The target is the CBS domain-containing protein from Halobacteriales, or possibly one domain of it.

Target sequence: MQTATTDRPVRELMSTPLETVDPDTPADTVAAMLRQREIGSLVVTEGGAVTGIVTESDVVRSVGAGHDPTRLTAARLMSEDVTTVAPSDTVQTACDRMADAGVKRLPVVDSEPVGIVTTTDVAHELAQSLDDVLAAFD

Starting binder, a 69-residue minibinder: QDVKEEAKRLLEYILDEVEEIGGEEFMPPFKSFYRKLEKGKLSDEDLKELLRVLRPLLKVFEVELRDSR

Modelled complex:
């Protein structure tokens, strides 16, 4: 039985190019980008560094709280305590960090942010690996 | 023996919870694994290898489940 899926580097699973916005991006623009690009989150960068993540849930929560999205920015909506991984980190490391931080998404950062890996990406890869291992027993 | 009991508990949890959150595409390999486990066709070495995949997968599903609540 020889699966190395949990040892694969996250650069092999990550989504590229990374979808980003500046901290000053208005929240209604963030919402439009999320909808138009059909993605669940945007990474907030400043000077090439990850400073936050804004999700669809953040936008919905803000509107539900009565905030005017034309007057808020990504900086006000974003989560700032961003857990990341390196491109050479393993799938196992990514899973551990997702679980420890309680997050569905990890920006992938070398000297610069280069991609994003998600629970969906990892789940598909691991489920395929499980299926391959089980098929080998037949 | 502990490995088999762990695998069974994790598979039963996944089968119950993943279907509920719309994880139908993931169900066939879990059902196949459970069937082979019940028939006693997996050695301890096979079970340990499968658990290396199953444990991180469970962590990922628990993140998904937490958000659905």

Every structure and every outcome below is computed by a model rather than measured, so whether any of these designs really binds is unknown.

The first round pairs lysine 36 to asparagine with aspartate 46 to alanine. In the event of this pair, affinity for the target will probably stay put. Lys36, on the binder's second helix, packs against target Leu134 and forms a salt bridge with target Asp138. Asn36 still reaches Leu134 but, having no charge, gives up the salt bridge. Residue 46, on the third helix, rests on target Phe137 before and after, while binder Leu42 and Leu50 lose their own contacts with that phenylalanine. A fair inference is that the lost charge pair matters little here, or that the alanine offsets it; the pair cannot say which. The template stays as it was.

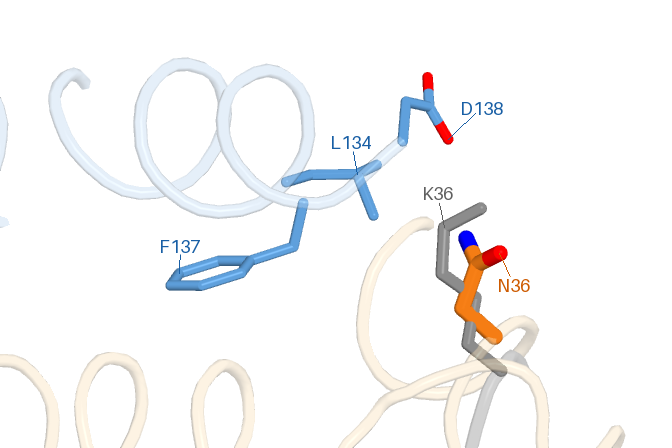
Lysine 36 to asparagine in close-up, with the old side chain in gray, the new one in orange and target residues Leu134, Phe137 and Asp138 in blue. Throughout, dashed lines are the polar contacts of just the one model drawn; the text goes by what most predictions agree on, which may be fewer bonds.

Next come lysine 36 to arginine and proline 56 to methionine. Model says this pair strengthens the interface with the target, by a plain margin. Arg36 keeps the packing on target Leu134 and the salt bridge with Asp138, then adds a salt bridge with target Asp131 and a side-chain hydrogen bond to that residue's backbone. Position 56 lies on the third helix, where proline touches only target Cys95. Met56 spreads over Thr6, Gln92, Cys95 and Leu126. The likely reason is that a long, greasy side chain covers more of this surface than proline does, though the arginine may contribute as much. Both substitutions enter the template.

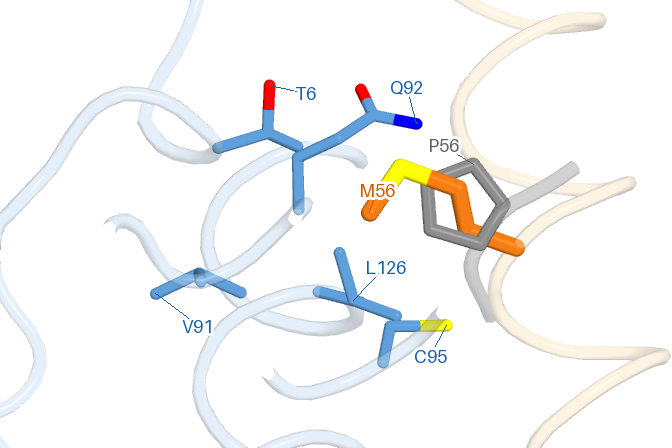
Proline 56 to methionine, shown with target residues Thr6, Val91, Gln92, Cys95 and Leu126.

The next round tries phenylalanine 33 to arginine with leucine 42 to isoleucine. The Arg33/Ile42 variant of this binder is predicted to be a far weaker binder than the template. Phe33, on the second helix, packs on target Ala127, Leu130, Asp131 and Leu134. Arg33 holds on to Asp131, now with a salt bridge, and to Leu134, but drops Ala127 and Leu130. Binder Arg36 meanwhile loses both its salt bridge and its hydrogen bond to Asp131. Ile42, in the loop after the helix, still packs on target Phe137. The probable trouble is a charged side chain placed against a largely greasy patch. Neither substitution is kept.

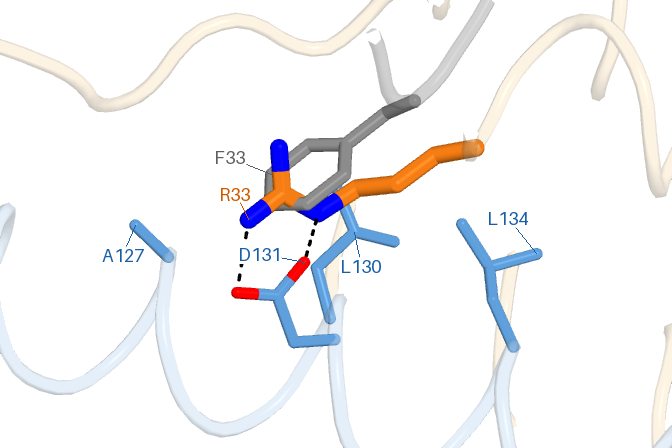
Phenylalanine 33 to arginine, shown with target residues Ala127, Leu130, Asp131 and Leu134.

Phenylalanine 26 to tryptophan now arrives alongside aspartate 46 to serine. In the event of both, affinity for the target will probably increase, again plainly. Residue 26 sits on the second helix and packs on target Ala123 and His124 with either side chain. Residue 46 likewise stays on target Phe137. Nearby, binder Phe30 trades target Ala127 for Leu130. Tryptophan offers a larger aromatic face to the same neighbors, which may help, but the contact lists are too alike to settle the matter or to divide the credit. Trp26 and Ser46 join the template.

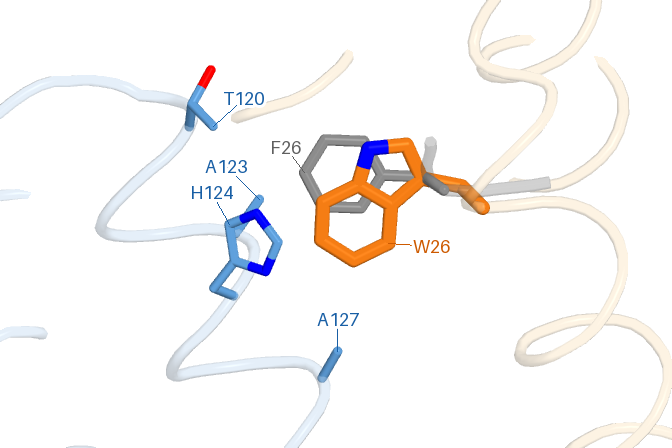
Phenylalanine 26 to tryptophan, shown with target residues Thr120, Ala123, His124 and Ala127.

Leucine 11 to methionine and glutamate 49 to alanine follow. Model says the pair weakens the interface with the target, and by a large amount. Leu11, on the first helix, has no steady contact with the target, and Met11 only grazes Leu130. On the third helix, Glu49 brushes target Val133, whereas Ala49 brushes Thr3. The wider changes are clearer: binder Phe33 loses target Ala127, Leu57 loses Ala123, and the Arg36 hydrogen bond moves from the backbone of Asp131 to that of Leu134. Such light contacts at the edited positions do not explain so large a drop. The template is unchanged.

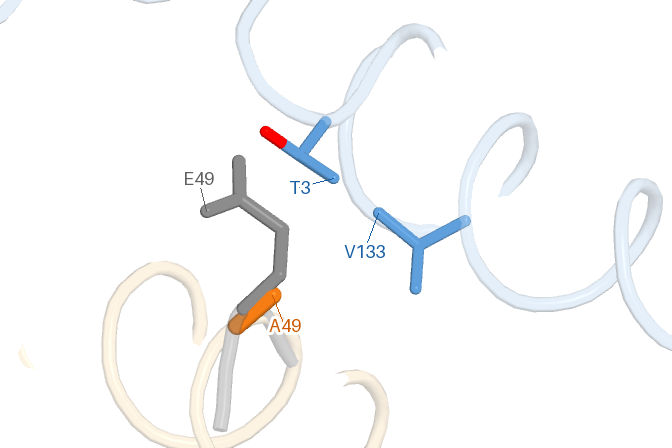
Glutamate 49 to alanine, shown with target residues Thr3 and Val133.

The next substitutions are methionine 56 to phenylalanine and phenylalanine 61 to alanine, both on the third helix. The Phe56/Ala61 variant of this binder is predicted to be much weaker than the template. Phe56 keeps target Thr6, Gln92 and Cys95 but lets go of Leu126. Phe61 packs on target Ala123, and the alanine that replaces it touches nothing steadily. At a distance, binder Phe33 leaves Ala127 and Asp131 for Val133. The small alanine probably leaves greasy surface uncovered, though the swap at 56 may share the blame. Met56 and Phe61 stay.

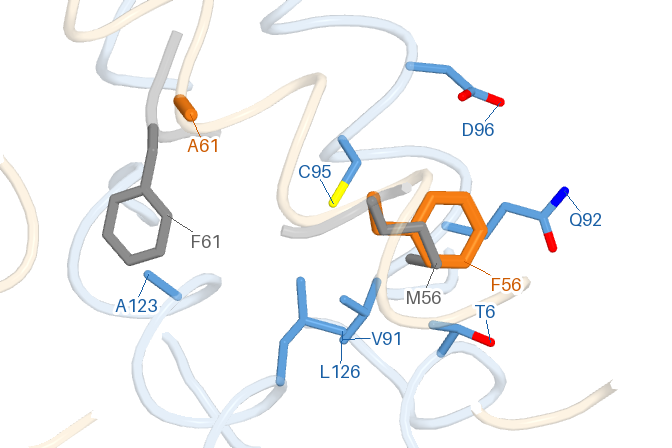
Methionine 56 to phenylalanine and phenylalanine 61 to alanine, shown with target residues Thr6, Val91, Gln92, Cys95, Asp96, Ala123 and Leu126.

Leucine 57 to tyrosine is then joined with valine 63 to asparagine. In the event of these two, affinity for the target will probably decrease sharply. Leu57, on the third helix, packs on target Ala123, Leu126 and Leu130; Tyr57 keeps the first two and loses Leu130. One stretch further along the helix, Val63 packs on target Val103, Lys104 and Thr119. Asn63 swaps all that packing for a side-chain hydrogen bond to the backbone of Val103. One hydrogen bond probably does not repay the lost greasy contact, but the tyrosine could be equally costly. The round leaves the template alone.

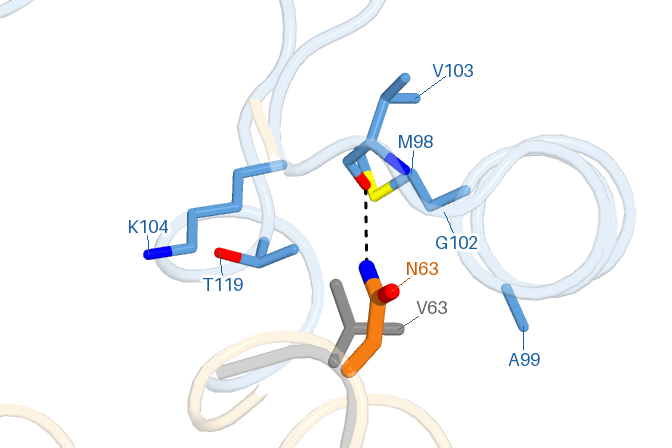
Valine 63 to asparagine, shown with target residues Met98, Ala99, Gly102, Val103, Lys104 and Thr119.

Two third-helix leucines change together next: leucine 50 to glutamine and leucine 57 to serine. Model says this double substitution weakens the interface with the target severely. Leu50 packs on target Leu130, Val133 and Leu134, and Gln50 loses the last of these. Leu57 again starts on Ala123, Leu126 and Leu130, but Ser57 merely grazes Leu126. Binder Phe33 also comes away from Ala127 and Asp131. The plain inference is that polar side chains suit this oily surface poorly. Since both positions change at once, their shares of the loss stay unknown, and both leucines remain.

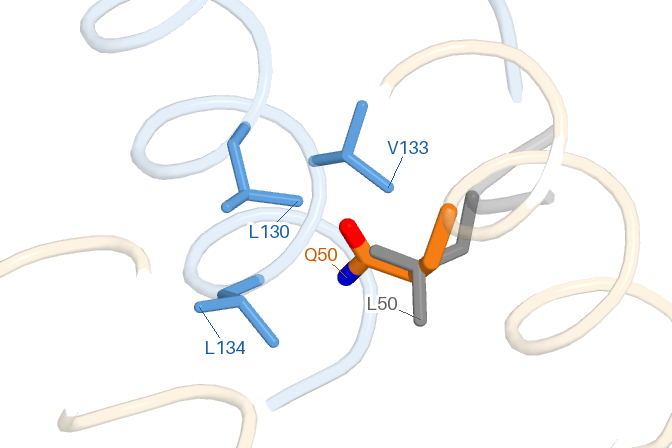
Leucine 50 to glutamine, shown with target residues Leu130, Val133 and Leu134.

A gentler pair, leucine 50 to isoleucine and valine 60 to leucine, keeps both positions greasy. The Ile50/Leu60 variant of this binder is predicted to be weaker than the template, though not drastically so. Ile50 touches the same target residues as leucine: Leu130, Val133 and Leu134. Val60, also on the third helix, packs on target Thr119, Val122 and Ala123. Leu60 gives up Thr119 and picks up Cys95 and Met98. Binder Phe61 loses its packing on Ala123. The larger side chain at 60 may fit less well beside its neighbors, but the contacts do not prove it. Leu50 and Val60 carry on.

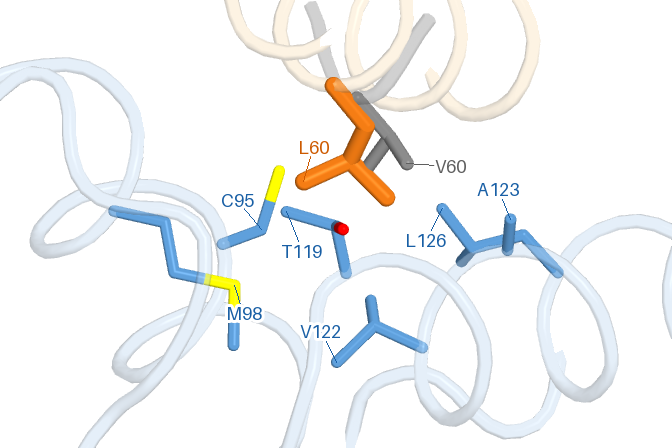
Valine 60 to leucine, shown with target residues Cys95, Met98, Thr119, Val122, Ala123 and Leu126.

Arginine 36 to leucine is now combined with phenylalanine 61 to tryptophan. In the event of this pair, affinity for the target will probably fall a long way. Arg36 holds target Asp131 by a salt bridge and a hydrogen bond to its backbone, and packs on Leu134. Leu36 has none of these and packs on target Phe137 instead. Trp61 only grazes Ala123, where Phe61 packs firmly. Leucine cannot answer the acidic Asp131, a likely cost, yet the poorer contact at 61 may weigh as much. The template keeps Arg36 and Phe61.

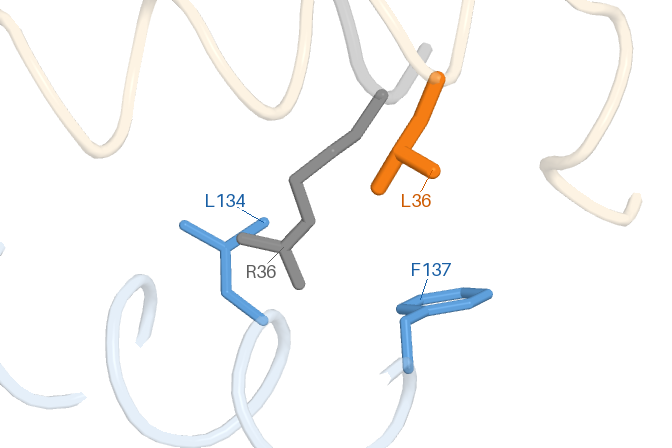
Arginine 36 to leucine, with the old binder laid onto the new pose and target residues Leu134 and Phe137 shown.

Lysine 41 to alanine and leucine 54 to phenylalanine come next. Model says they weaken the interface with the target by a large margin. Lys41, in the loop between the second and third helices, just brushes target Phe137, and Ala41 touches nothing steadily. Residue 54, on the third helix, packs on target Leu130 as leucine and as phenylalanine. The visible damage is elsewhere: binder Phe33 loses Ala127, and Arg36 loses its salt bridge and hydrogen bond to Asp131. The bulkier ring at 54 may push the helices into a poorer position, but that is only a guess. Neither substitution is adopted.

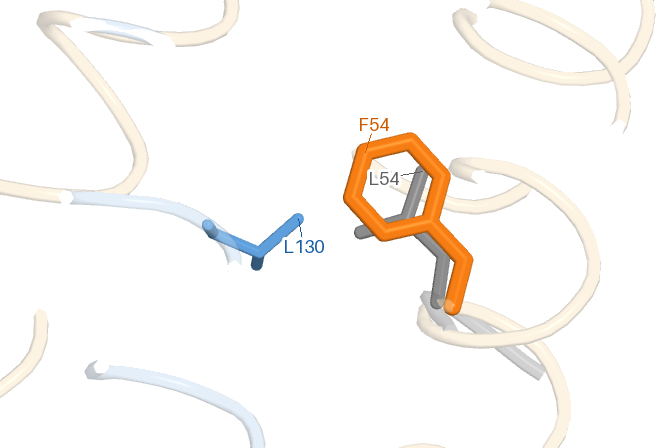
Leucine 54 to phenylalanine, shown with target residue Leu130.

The following round sets arginine 52 to leucine beside phenylalanine 61 to arginine. The Leu52/Arg61 variant of this binder is predicted to be a far weaker binder than the template. Arg52, on the third helix, forms hydrogen bonds to target Thr6 and Gln92 and packs on Thr6. Leu52 retains only the packing. Arg61 has no steady contact with the target, so the packing of Phe61 on Ala123 disappears. Leucine cannot form the side-chain hydrogen bonds that arginine makes, which probably costs something, but the change at 61 is just as plausible a cause. Arg52 and Phe61 remain.

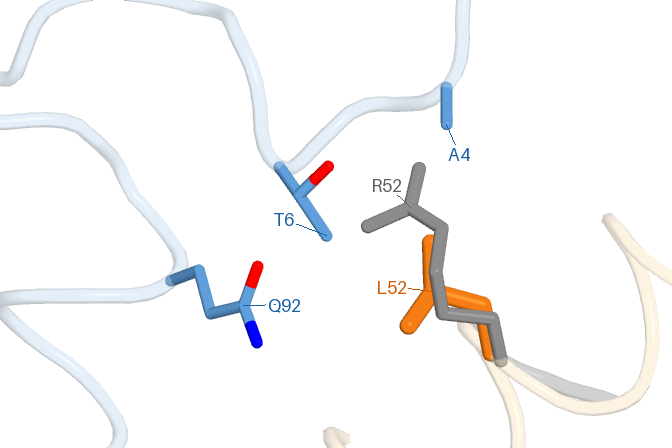
Arginine 52 to leucine, shown with target residues Ala4, Thr6 and Gln92.

Leucine 57 to tryptophan is paired with valine 60 to isoleucine. In the event of both, affinity for the target will probably decrease, plainly but not drastically. Trp57 keeps target Leu126 and loses Ala123 and Leu130. Ile60 holds Thr119 and Val122, exchanging Ala123 for Cys95. Binder Trp26 also loses His124, while Phe33 swaps Ala127 and Asp131 for Val133. The bulky tryptophan probably fits less snugly than leucine against this patch, though the isoleucine cannot be cleared. The template goes forward with Leu57 and Val60.

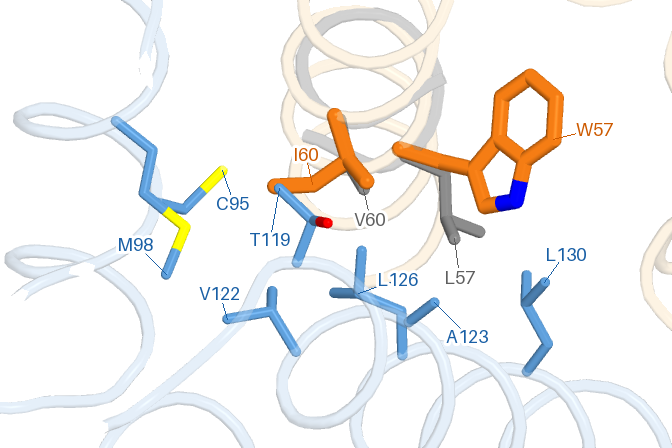
Valine 60 to isoleucine and leucine 57 to tryptophan, shown with target residues Cys95, Met98, Thr119, Val122, Ala123, Leu126 and Leu130.

Valine 53 to isoleucine and glutamate 62 to arginine form the next pair, again on the third helix. Model says they strengthen the interface with the target, by a plain margin. Residue 53 packs on target Leu126, Ser129 and Leu130 both before and after. Residue 62 has no steady target contact in either form. Isoleucine is slightly larger than valine and may fill the same greasy spot a little better, but the contacts do not show where the gain comes from. Ile53 and Arg62 enter the template.

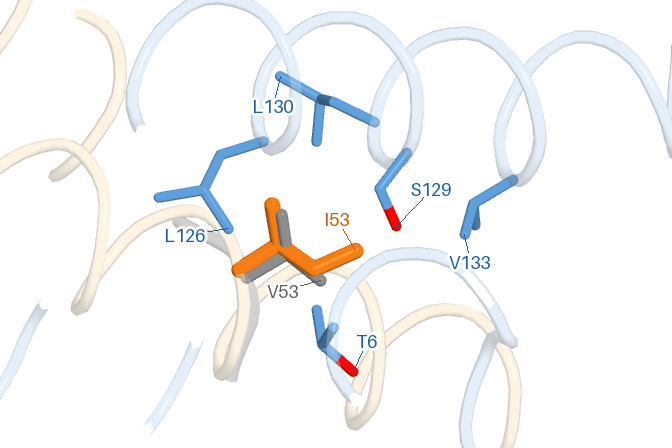
Valine 53 to isoleucine, shown with target residues Thr6, Leu126, Ser129, Leu130 and Val133.

Phenylalanine 33 to glutamine is tested with glutamate 49 to tryptophan. The Gln33/Trp49 variant of this binder is predicted to be much weaker than the template. Phe33 packs on target Ala127, Leu130, Asp131 and Leu134. Gln33 keeps only the two leucines, adding a side-chain hydrogen bond to the backbone of Ala127. Glu49 now hydrogen bonds to target Thr3 and packs on it; Trp49 packs on Ala4 instead. Binder Arg52 also loses its hydrogen bond to Thr6. A polar chain at 33 probably covers the greasy patch less well, and the lost Thr3 contact may add to the cost. Both originals stay.

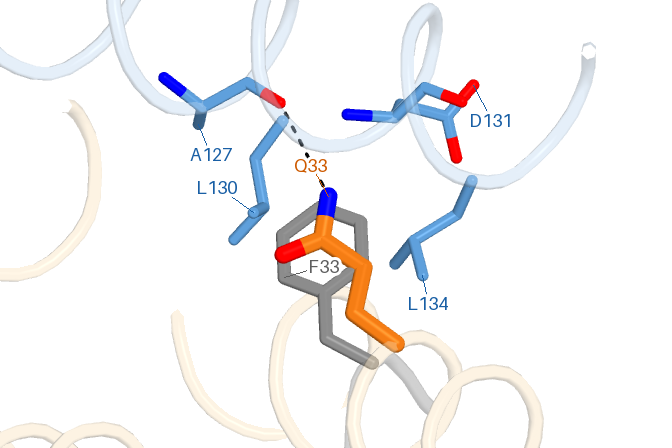
Phenylalanine 33 to glutamine, shown with target residues Ala127, Leu130, Asp131 and Leu134.

Position 33 changes again, phenylalanine 33 to tryptophan, together with leucine 42 to isoleucine. In the event of this pair, affinity for the target will probably drop steeply. Trp33 keeps every target contact of phenylalanine and gains a hydrogen bond to Asp131. Ile42 still packs on Phe137. What goes missing is the salt bridge between binder Arg36 and target Asp138, along with the packing of binder Phe61 on Ala123. The extra bulk of tryptophan may disturb its neighbors, but the local contacts alone would not foretell this result. Phe33 and Leu42 are retained.

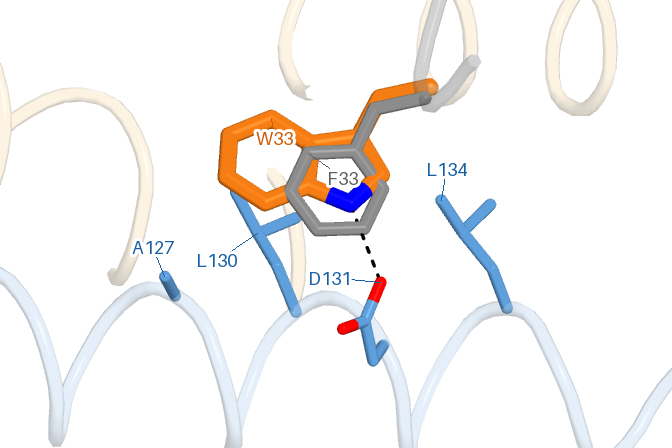
Phenylalanine 33 to tryptophan, shown with target residues Ala127, Leu130, Asp131 and Leu134.

Isoleucine 53 to valine, which restores the starting residue, comes with glutamate 64 to alanine. Model says the two weaken the interface with the target, to a plain extent. Val53 meets the same target residues as Ile53: Leu126, Ser129 and Leu130. Glu64, near the end of the third helix, forms a salt bridge with target Lys104, and hydrogen bonds to and packs on Thr119. Ala64 only grazes both. Losing the negative charge opposite Lys104 is the likelier cause, but the step back at 53 could also contribute. The template holds on to Ile53 and Glu64.

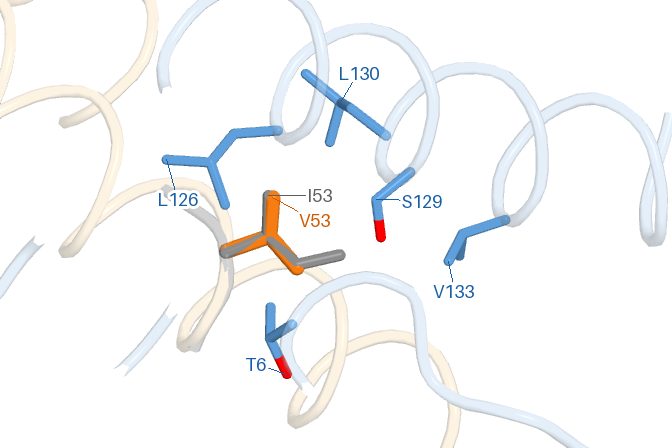
Isoleucine 53 to valine, shown with target residues Thr6, Leu126, Ser129, Leu130 and Val133.

Phenylalanine 33 to tryptophan returns, this time with leucine 37 to isoleucine. The Trp33/Ile37 variant of this binder is predicted to be weaker than the template, by a plain margin. Trp33 again keeps all four target contacts and adds the hydrogen bond to Asp131. Residue 37, also on the second helix, just brushes target Leu134 in either form. Binder Trp26 even gains packing on Ala127. Nothing in these contacts accounts for the loss. With Trp33 common to both rounds, isoleucine at 42 looks more costly than isoleucine at 37. The template is left with Phe33 and Leu37.

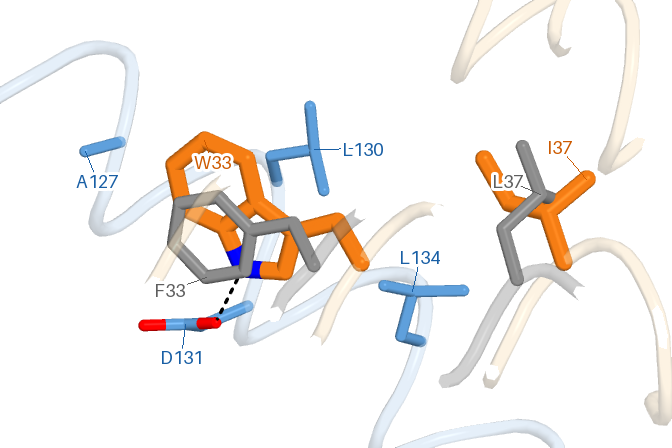
Phenylalanine 33 to tryptophan and leucine 37 to isoleucine, shown with target residues Ala127, Leu130, Asp131 and Leu134.

The overall best is therefore the template that gained Ile53 and Arg62, and it is predicted to be far better than the starting design. It differs from the start by Trp26, Arg36, Ser46, Ile53, Met56 and Arg62.

Best design: QDVKEEAKRLLEYILDEVEEIGGEEWMPPFKSFYRRLEKGKLSDESLKELLRILRMLLKVFRVELRDSR

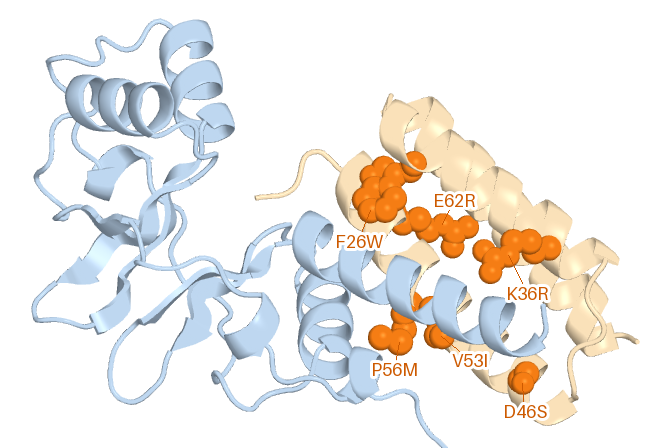
The whole complex, with the target in pale blue, the binder in pale orange and the side chains that differ from the start as orange spheres.

For this target, the predictions favor a binder that lays a greasy third helix, backed by the second, against the helical surface running from Thr119 to Phe137. Leucine at 50 and 57 and valine at 60 do better than the replacements tried, polar or merely reshaped, though always in pairs. Isoleucine at 53 and methionine at 56 belong to improved designs, as does tryptophan at 26. Phenylalanine is the side chain to keep at 33: arginine, glutamine and tryptophan all accompany losses, the last despite good-looking contacts. At 61, alanine, tryptophan and arginine all fare badly in company, so phenylalanine is the safer choice there too.

Around that greasy center, charge and hydrogen bonding appear useful where the target offers a partner. Arginine at 36 faces Asp131 and Asp138, although asparagine once cost nothing measurable in the predictions against the original lysine. Arginine at 52 suits Thr6 and Gln92, glutamate at 64 suits Lys104 and Thr119, and glutamate at 49 can reach Thr3. The things to avoid are polar side chains facing Leu126, Leu130 and Leu134, extra bulk at 33, 54, 57 or 60, and the loss of valine at 63. Because every round changes two residues, these are leanings to test one substitution at a time, and contact lists alone are a poor guide to the outcome.